The target was a BON domain-containing protein from Vibrio: MSEQSFLCTYSVKTRDKSTYEEERQAQANADNIRRDIRNVDGWETIDGIETTITGSLYLSGTITQKRAVAKDTIKSKMREIVDEYDAYCDVDIECAFMVDGLGEIITFSI

The starting binder was a 114-residue nanobody: QVQLVESGGGLVQAGGSLRLSCAASGSISNALVLGWYRQAPGKQRELVAAIFNNILTKYADSVKGRFTLSRDNAKNTVYLQMNSLKPEDTAVYYCNVVKPGEYWGQGTQVTVSS

The two are predicted to dock like this:
Amino acid sequence: MSEQSFLCTYSVKTRDKSTYEEERQAQANADNIRRDIRNVDGWETIDGIETTITGSLYLSGTITQKRAVAKDTIKSKMREIVDEYDAYCDVDIECAFMVDGLGEIITFSI
Amino acid sequence: QVQLVESGGGLVQAGGSLRLSCAASGSISNALVLGWYRQAPGKQRELVAAIFNNILTKYADSVKGRFTLSRDNAKNTVYLQMNSLKPEDTAVYYCNVVKPGEYWGQGTQVTVSS
Repeated sequence: MSEQSFLCTYSVKTRDKSTYEEERQAQANADNIRRDIRNVDGWETIDGIETTITGSLYLSGTITQKRAVAKDTIKSKMREIVDEYDAYCDVDIECAFMVDGLGEIITFSI
Repeated sequence: QVQLVESGGGLVQAGGSLRLSCAASGSISNALVLGWYRQAPGKQRELVAAIFNNILTKYADSVKGRFTLSRDNAKNTVYLQMNSLKPEDTAVYYCNVVKPGEYWGQGTQVTVSS
């Protein structure tokens, strides 16, 4: 198992809503999600850059296996944050991240 | 949808320079990632250079100090300035844009002769 650094950039956008009250709730959830992503234990922020975080992953196996585990790890953390606010219908999250030594940028959506 | 068209490839002698361009059909100012990949015959595609969140630029070790990634948001264009070219830089170069969705160009051939 090796320690490998990653850099992840992301976008949190609200989904369209029918009423002002629903739109305000979706925006509040999006704001809470953005804050919580930046506060994940073990993830680091970069001064002046709100939608980019860095961290470390502990991975083993082939590059293909490491890439799959890296994607599942980061995607699962993002999903946990959305779950905390029951916000599946409120936000769309797009992510792009790079793990040192693992080649191409990895993308996913929530 | 965003369409990407690469240009600027060609044949050049070792030590020469080329500038690749990637014209996008839509705005790139809010892209999560703008970048270039390359693939040589018989090899896996590799990242050459990428800019994250329009701020953080990463380069492959093999090209650091020789290649420069830049962008012109008004023209929706990404550039790769390639200096001090070597035969091992010979590859098809692909433009990549990640915004909502991921987009690839069809590639432009770069051939560096010794």

The site lay mostly on the target's strands, with neighbouring loops contributing. It combined nonpolar residues, including L7, I49, M98 and I105, with polar ones such as T51, T52, E94 and E104. The nanobody met it with all three binding loops (CDR1 to CDR3) and part of its framework. Numbering is sequential along each chain and follows no antibody scheme.

All structures and effects on binding here were computed predictions, not measurements.

## Step 1: L56I

The first substitution was L to I at position 56 in CDR2, where the leucine rested against target I49. For binding to the target, it was predicted to be beneficial, and I56 entered the working design. The isoleucine kept target I49 and also reached L7. Since the two side chains are the same size, branching nearer the backbone probably gave a better fit.

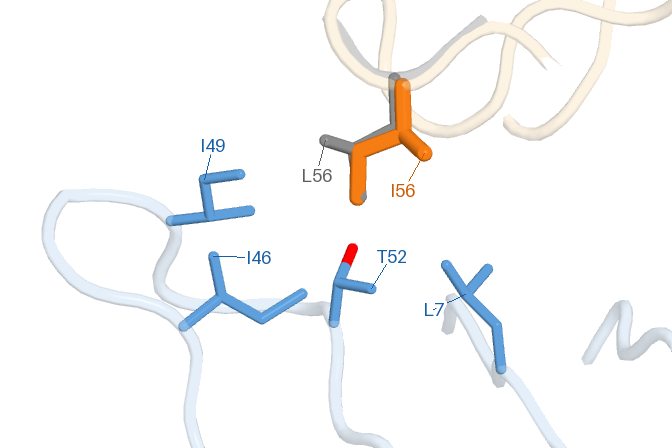
Binder L56I is shown with the old side chain gray, the new one orange, and target L7, I46, I49 and T52 blue. Here and below, any dashes link polar atoms that lie close in one sampled model; the text follows the consensus of the predictions, so the two can differ.

## Step 2: F52Y

This step modeled F to Y at position 52 in CDR2, whose ring lay against target L7, T9, M98 and I105. It appeared to impair predicted binding severely and was dropped. No reliable complex emerged. The added hydroxyl may have lacked room or a hydrogen-bond partner in this largely nonpolar patch.

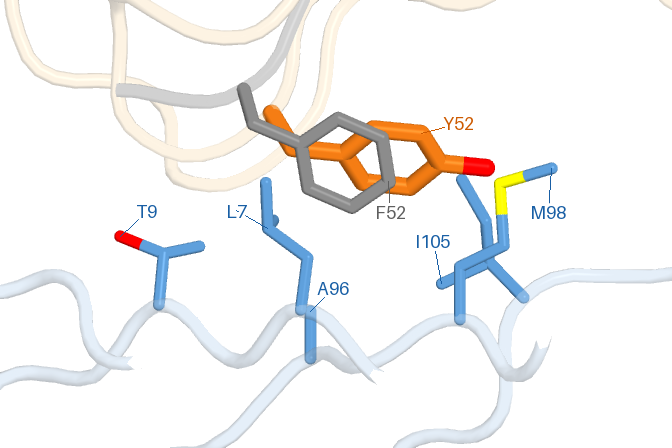
F52Y is overlaid on the earlier pose beside target L7, T9, M98 and I105.

## Step 3: F52I

Next, F to I at position 52 replaced the same ring with a branched aliphatic group. The computed effect on binding was strongly detrimental, so F52 stayed. The variant could not be placed with confidence. Hydrophobicity alone seemed insufficient, perhaps because isoleucine cannot cover the same surface as a flat ring.

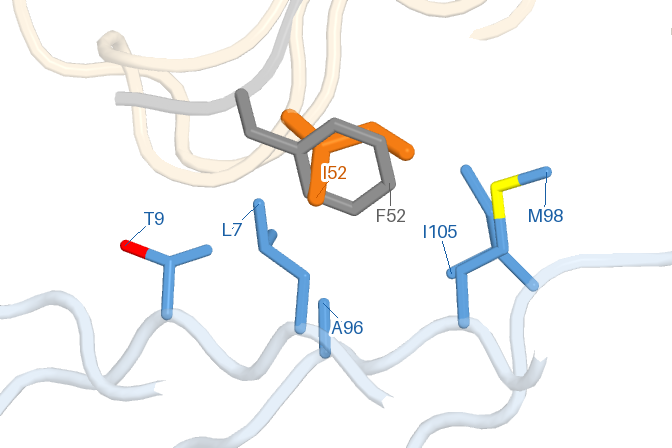
F52I is overlaid on the earlier pose beside target L7, T9, M98 and I105.

## Step 4: L32Y

Here L to Y at position 32 was examined, at a CDR1 residue that touched target T9, Y10, E94, C95 and A96. Predicted binding was greatly diminished, and L32 was retained. The binding geometry became uncertain, possibly because a long, rigid ring could not settle against the strands as leucine had.

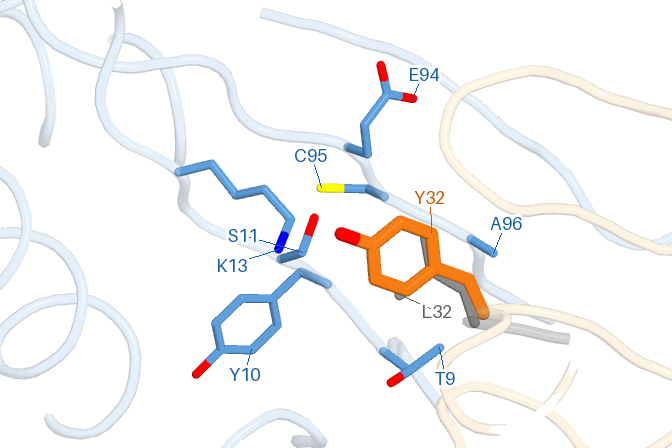
L32Y is overlaid on the earlier pose near target T9, Y10, E94 and A96.

## Step 5: F52W

Changing F to W at position 52 enlarged the ring that met target L7, T9, M98 and I105. For binding, this was predicted to be very harmful, and it was discarded. There was no dependable structure to inspect, but the result suggested that ring size and shape mattered beyond aromatic character.

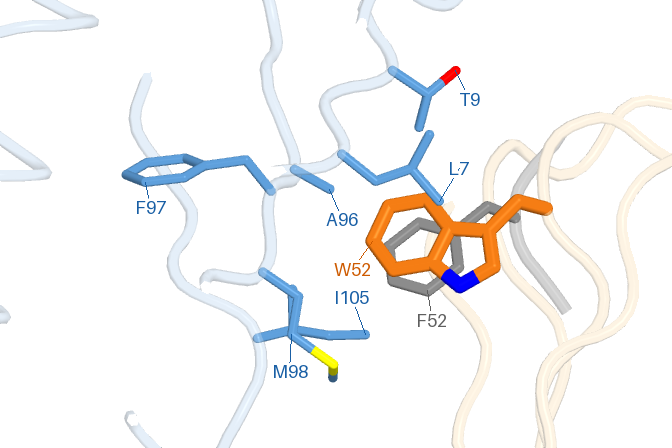
F52W is shown among target L7, T9, M98 and I105.

## Step 6: I56F

The substitution modeled was I to F at position 56, where isoleucine bridged target L7 and I49. It appeared to weaken predicted binding sharply, so I56 remained. The complex was left unresolved. A phenyl ring was plausibly too broad for a space that had accepted leucine and isoleucine.

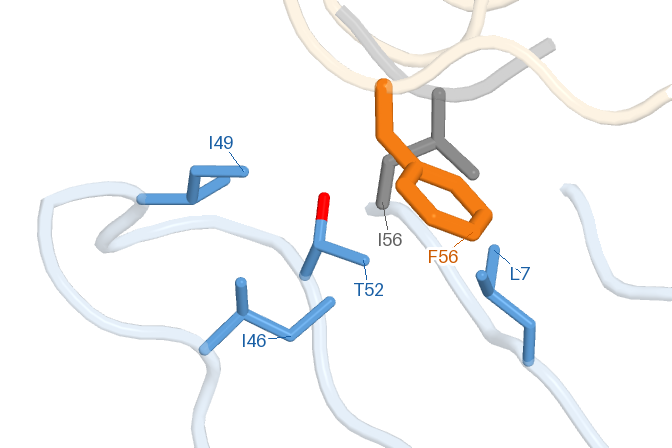
I56F is shown near target L7, I46, I49 and T52.

## Step 7: V98I

In CDR3, V to I at position 98 added one carbon to a side chain that leaned on target T107. The predicted effect on binding was favorable, and I98 joined I56 in the working design. The isoleucine contacted target A96 and I105 as well as T107, probably filling spare room while preserving valine's branched shape near the backbone.

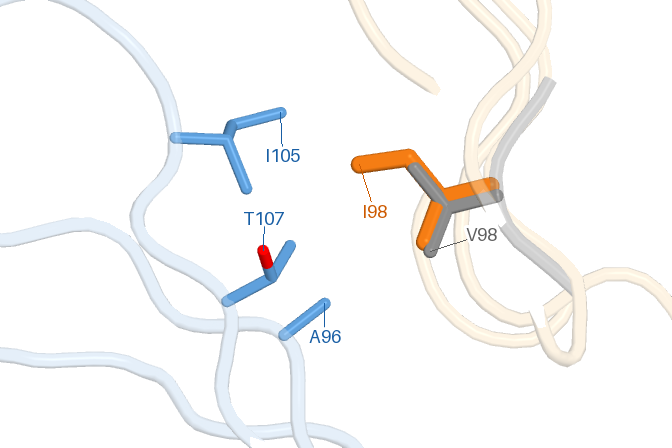
V98I is shown with target A96, I105 and T107.

## Step 8: L32A

Here L to A at position 32 was examined, shortening the side chain that covered target T9, Y10, E94 and A96. Modeled binding was much diminished, and the leucine stayed. No trustworthy arrangement was found. A lone methyl group presumably left much of that strand surface uncovered.

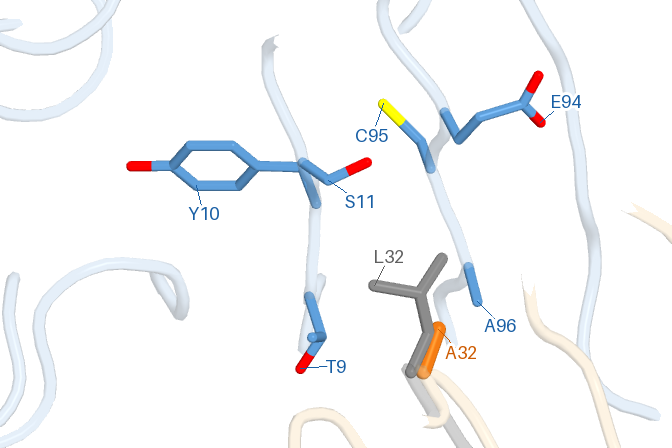
L32A is overlaid on the earlier pose near target T9, Y10, E94 and A96.

## Step 9: I55V

In CDR2, I to V at position 55 trimmed a residue that touched target I49. For predicted binding, this was inconsequential, and the working design kept I55. Valine still reached target I49, suggesting that the extra carbon contributed little.

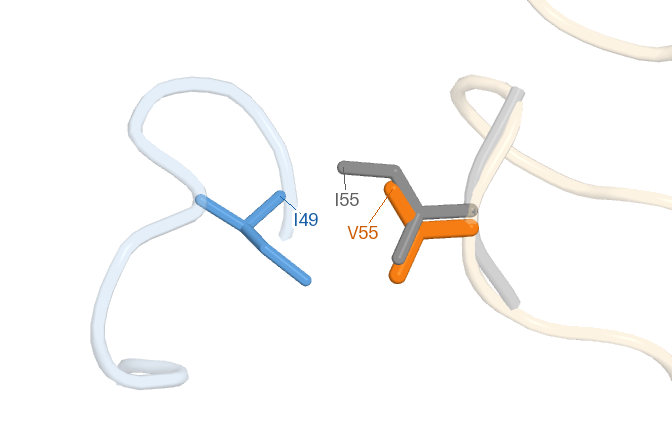
I55V is shown beside target I49.

## Step 10: I56V

The same trim was modeled next door, as I to V at position 56, where the partners were target L7 and I49. It appeared to impair computed binding greatly and was set aside. Valine held on to target L7 but lost I49. It was probably too short to span both, despite sharing isoleucine's branching.

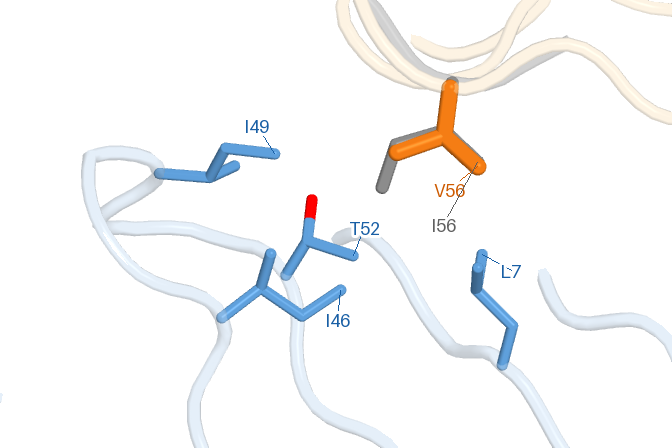
I56V is shown near target L7, I46, I49 and T52.

## Step 11: L32H

With L to H at position 32, a polar ring replaced the leucine lying on target T9, Y10, E94 and A96. The expected effect on binding was highly detrimental, so L32 remained. The nanobody's placement was uncertain. Histidine can pair with an acid such as target E94, but any such benefit was apparently outweighed by a poorer fit.

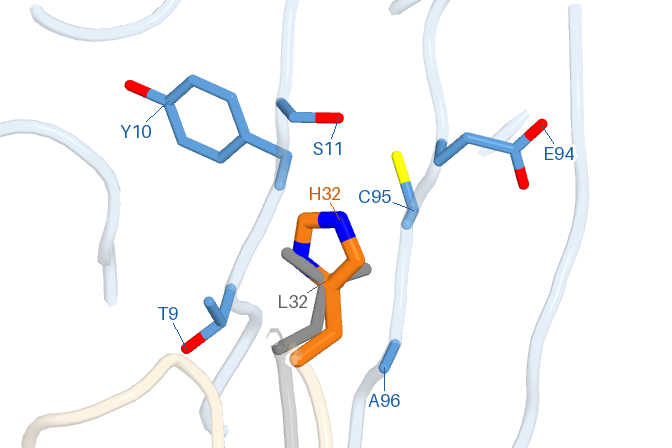
L32H is overlaid on the earlier pose near target T9, Y10, E94 and A96.

## Step 12: I56M

This step examined I to M at position 56, offering a longer, unbranched chain where isoleucine met target L7 and I49. Predicted binding fell steeply, and I56 was kept. Methionine touched target L7 and I46 but left I49, which binder N53 now contacted. The new contacts seemingly could not replace a compact, branched side chain against target I49, and methionine's flexibility may have added a cost.

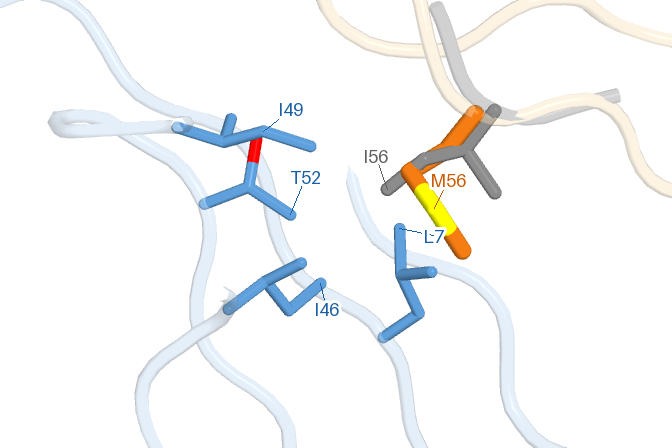
I56M is shown near target L7, I46, I49 and T52.

## Step 13: V33D

In CDR1, V to D at position 33 introduced a charge where valine sat against target I105. For binding, this was computed to be very harmful, and it was not adopted. No convincing complex resulted. Burying a carboxylate against a hydrocarbon side chain would likely strip away its water without supplying a polar partner.

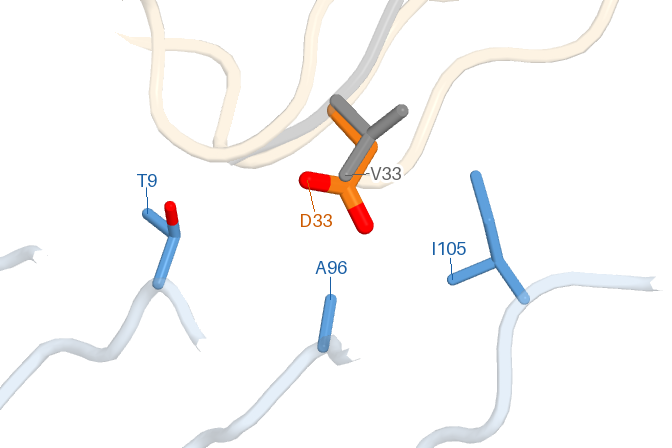
V33D is overlaid on the earlier pose beside target T9, A96 and I105.

## Step 14: L32I

Modeled next was L to I at position 32, which moved the branch point of the residue contacting target T9, Y10, E94 and A96. It appeared to damage predicted binding badly, leaving L32 in place. The variant's contacts could not be assigned reliably. With size and hydrophobicity nearly unchanged, leucine's particular shape was the likely requirement: the swap that had helped at position 56 did not transfer.

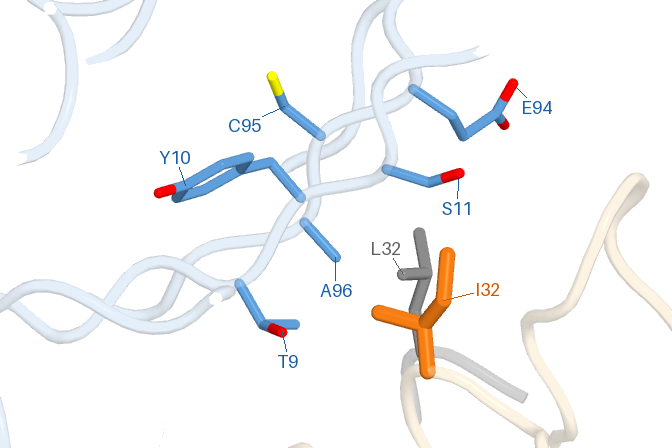
L32I is shown among target T9, Y10, E94 and A96.

## Step 15: F52N

Substituting F to N at position 52 put a small amide in place of the ring, which at this stage touched target L7, M98 and I105. The modeled effect on binding was severely detrimental, and F52 was retained. The bound orientation was unclear. Asparagine probably sacrificed nonpolar coverage while bringing polar atoms into a greasy patch.

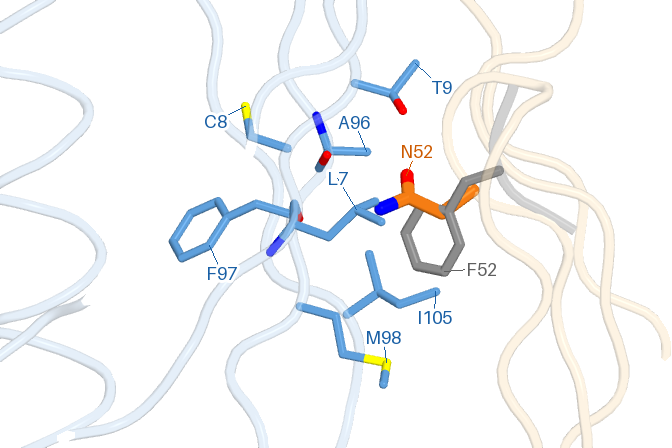
F52N is overlaid on the earlier pose beside target L7, T9, M98 and I105.

## Step 16: P100E

Here P to E at position 100 was examined, at a CDR3 proline that only grazed target E94. Predicted binding was enhanced, and E100 was carried into the working design. Its side chain formed a salt bridge with target K13, and the backbones of binder E100 and G101 both hydrogen-bonded to target E94. Proline lacks a backbone NH and restricts loop shape, so its removal may have helped alongside the new charge. This step could not separate the two effects.

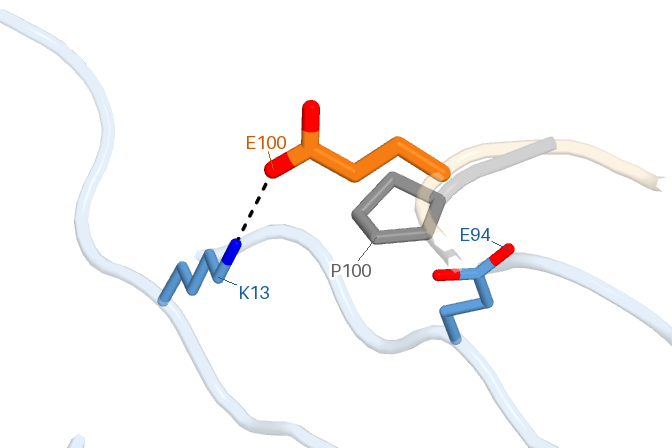
P100E is shown with target K13 and E94.

## Step 17: K58D

In CDR2, K to D at position 58 shortened a side chain resting on target M98 and reversed its charge. For binding, this was predicted to be highly damaging, so K58 stayed. No well-defined complex was obtained. Lysine's long hydrocarbon stem probably supplied a contact that aspartate could not, although the charge reversal may also have mattered.

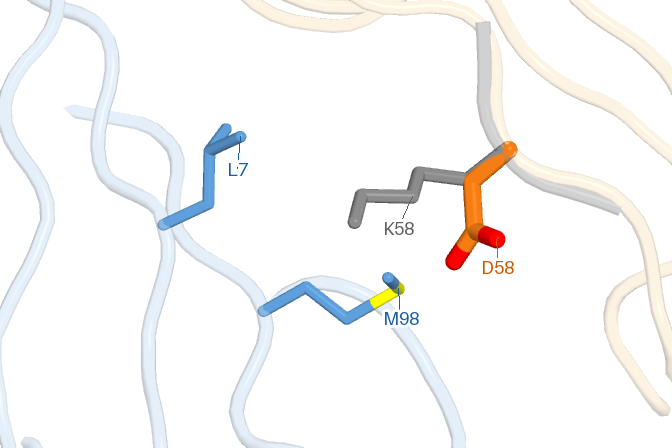
K58D is overlaid on the earlier pose beside target L7 and M98.

## The final design

The best design overall combined L to I at position 56, V to I at position 98 and P to E at position 100: QVQLVESGGGLVQAGGSLRLSCAASGSISNALVLGWYRQAPGKQRELVAAIFNNIITKYADSVKGRFTLSRDNAKNTVYLQMNSLKPEDTAVYYCNVIKEGEYWGQGTQVTVSS

It was predicted to bind far better than the starting nanobody, and its interface was modeled with confidence.

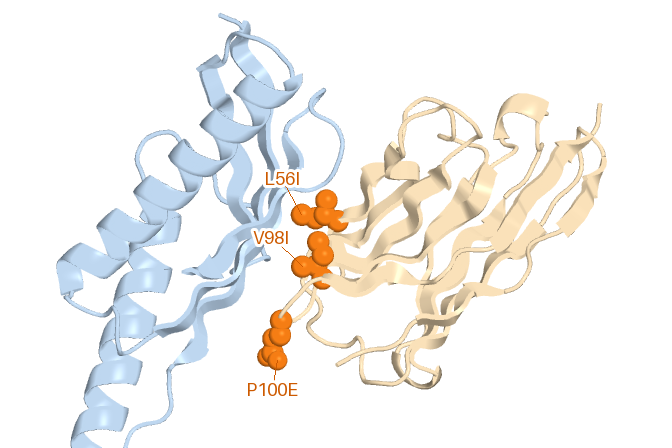
The whole final complex is shown with the target pale blue, the binder pale orange, and side chains that differ from the start as orange spheres.

## What the predictions favored

The predictions favored closely fitted nonpolar side chains on the binder: leucine at 32 against the target's strands, phenylalanine at 52 over target L7, M98 and I105, and isoleucine at 56 spanning target L7 and I49. Isoleucine was also preferred at binder position 98, against target A96 and T107, while position 55 accepted isoleucine or valine.

Among polar contacts, they favored glutamate at binder position 100, paired with target K13, with the adjoining backbone bonded to target E94. Binder N53 hydrogen-bonded to target T51 and T52. In the framework, Y37 bonded to the backbone of target I105, R45 paired with target E104, and L47 added a nonpolar contact with target M98. These four binder residues were never varied, so their importance remained untested.

The changes to avoid were those that resized, reshaped or added polarity to binder L32 or F52, put a shorter, unbranched or aromatic residue at 56, or placed aspartate at 33 or 58, facing nonpolar target side chains.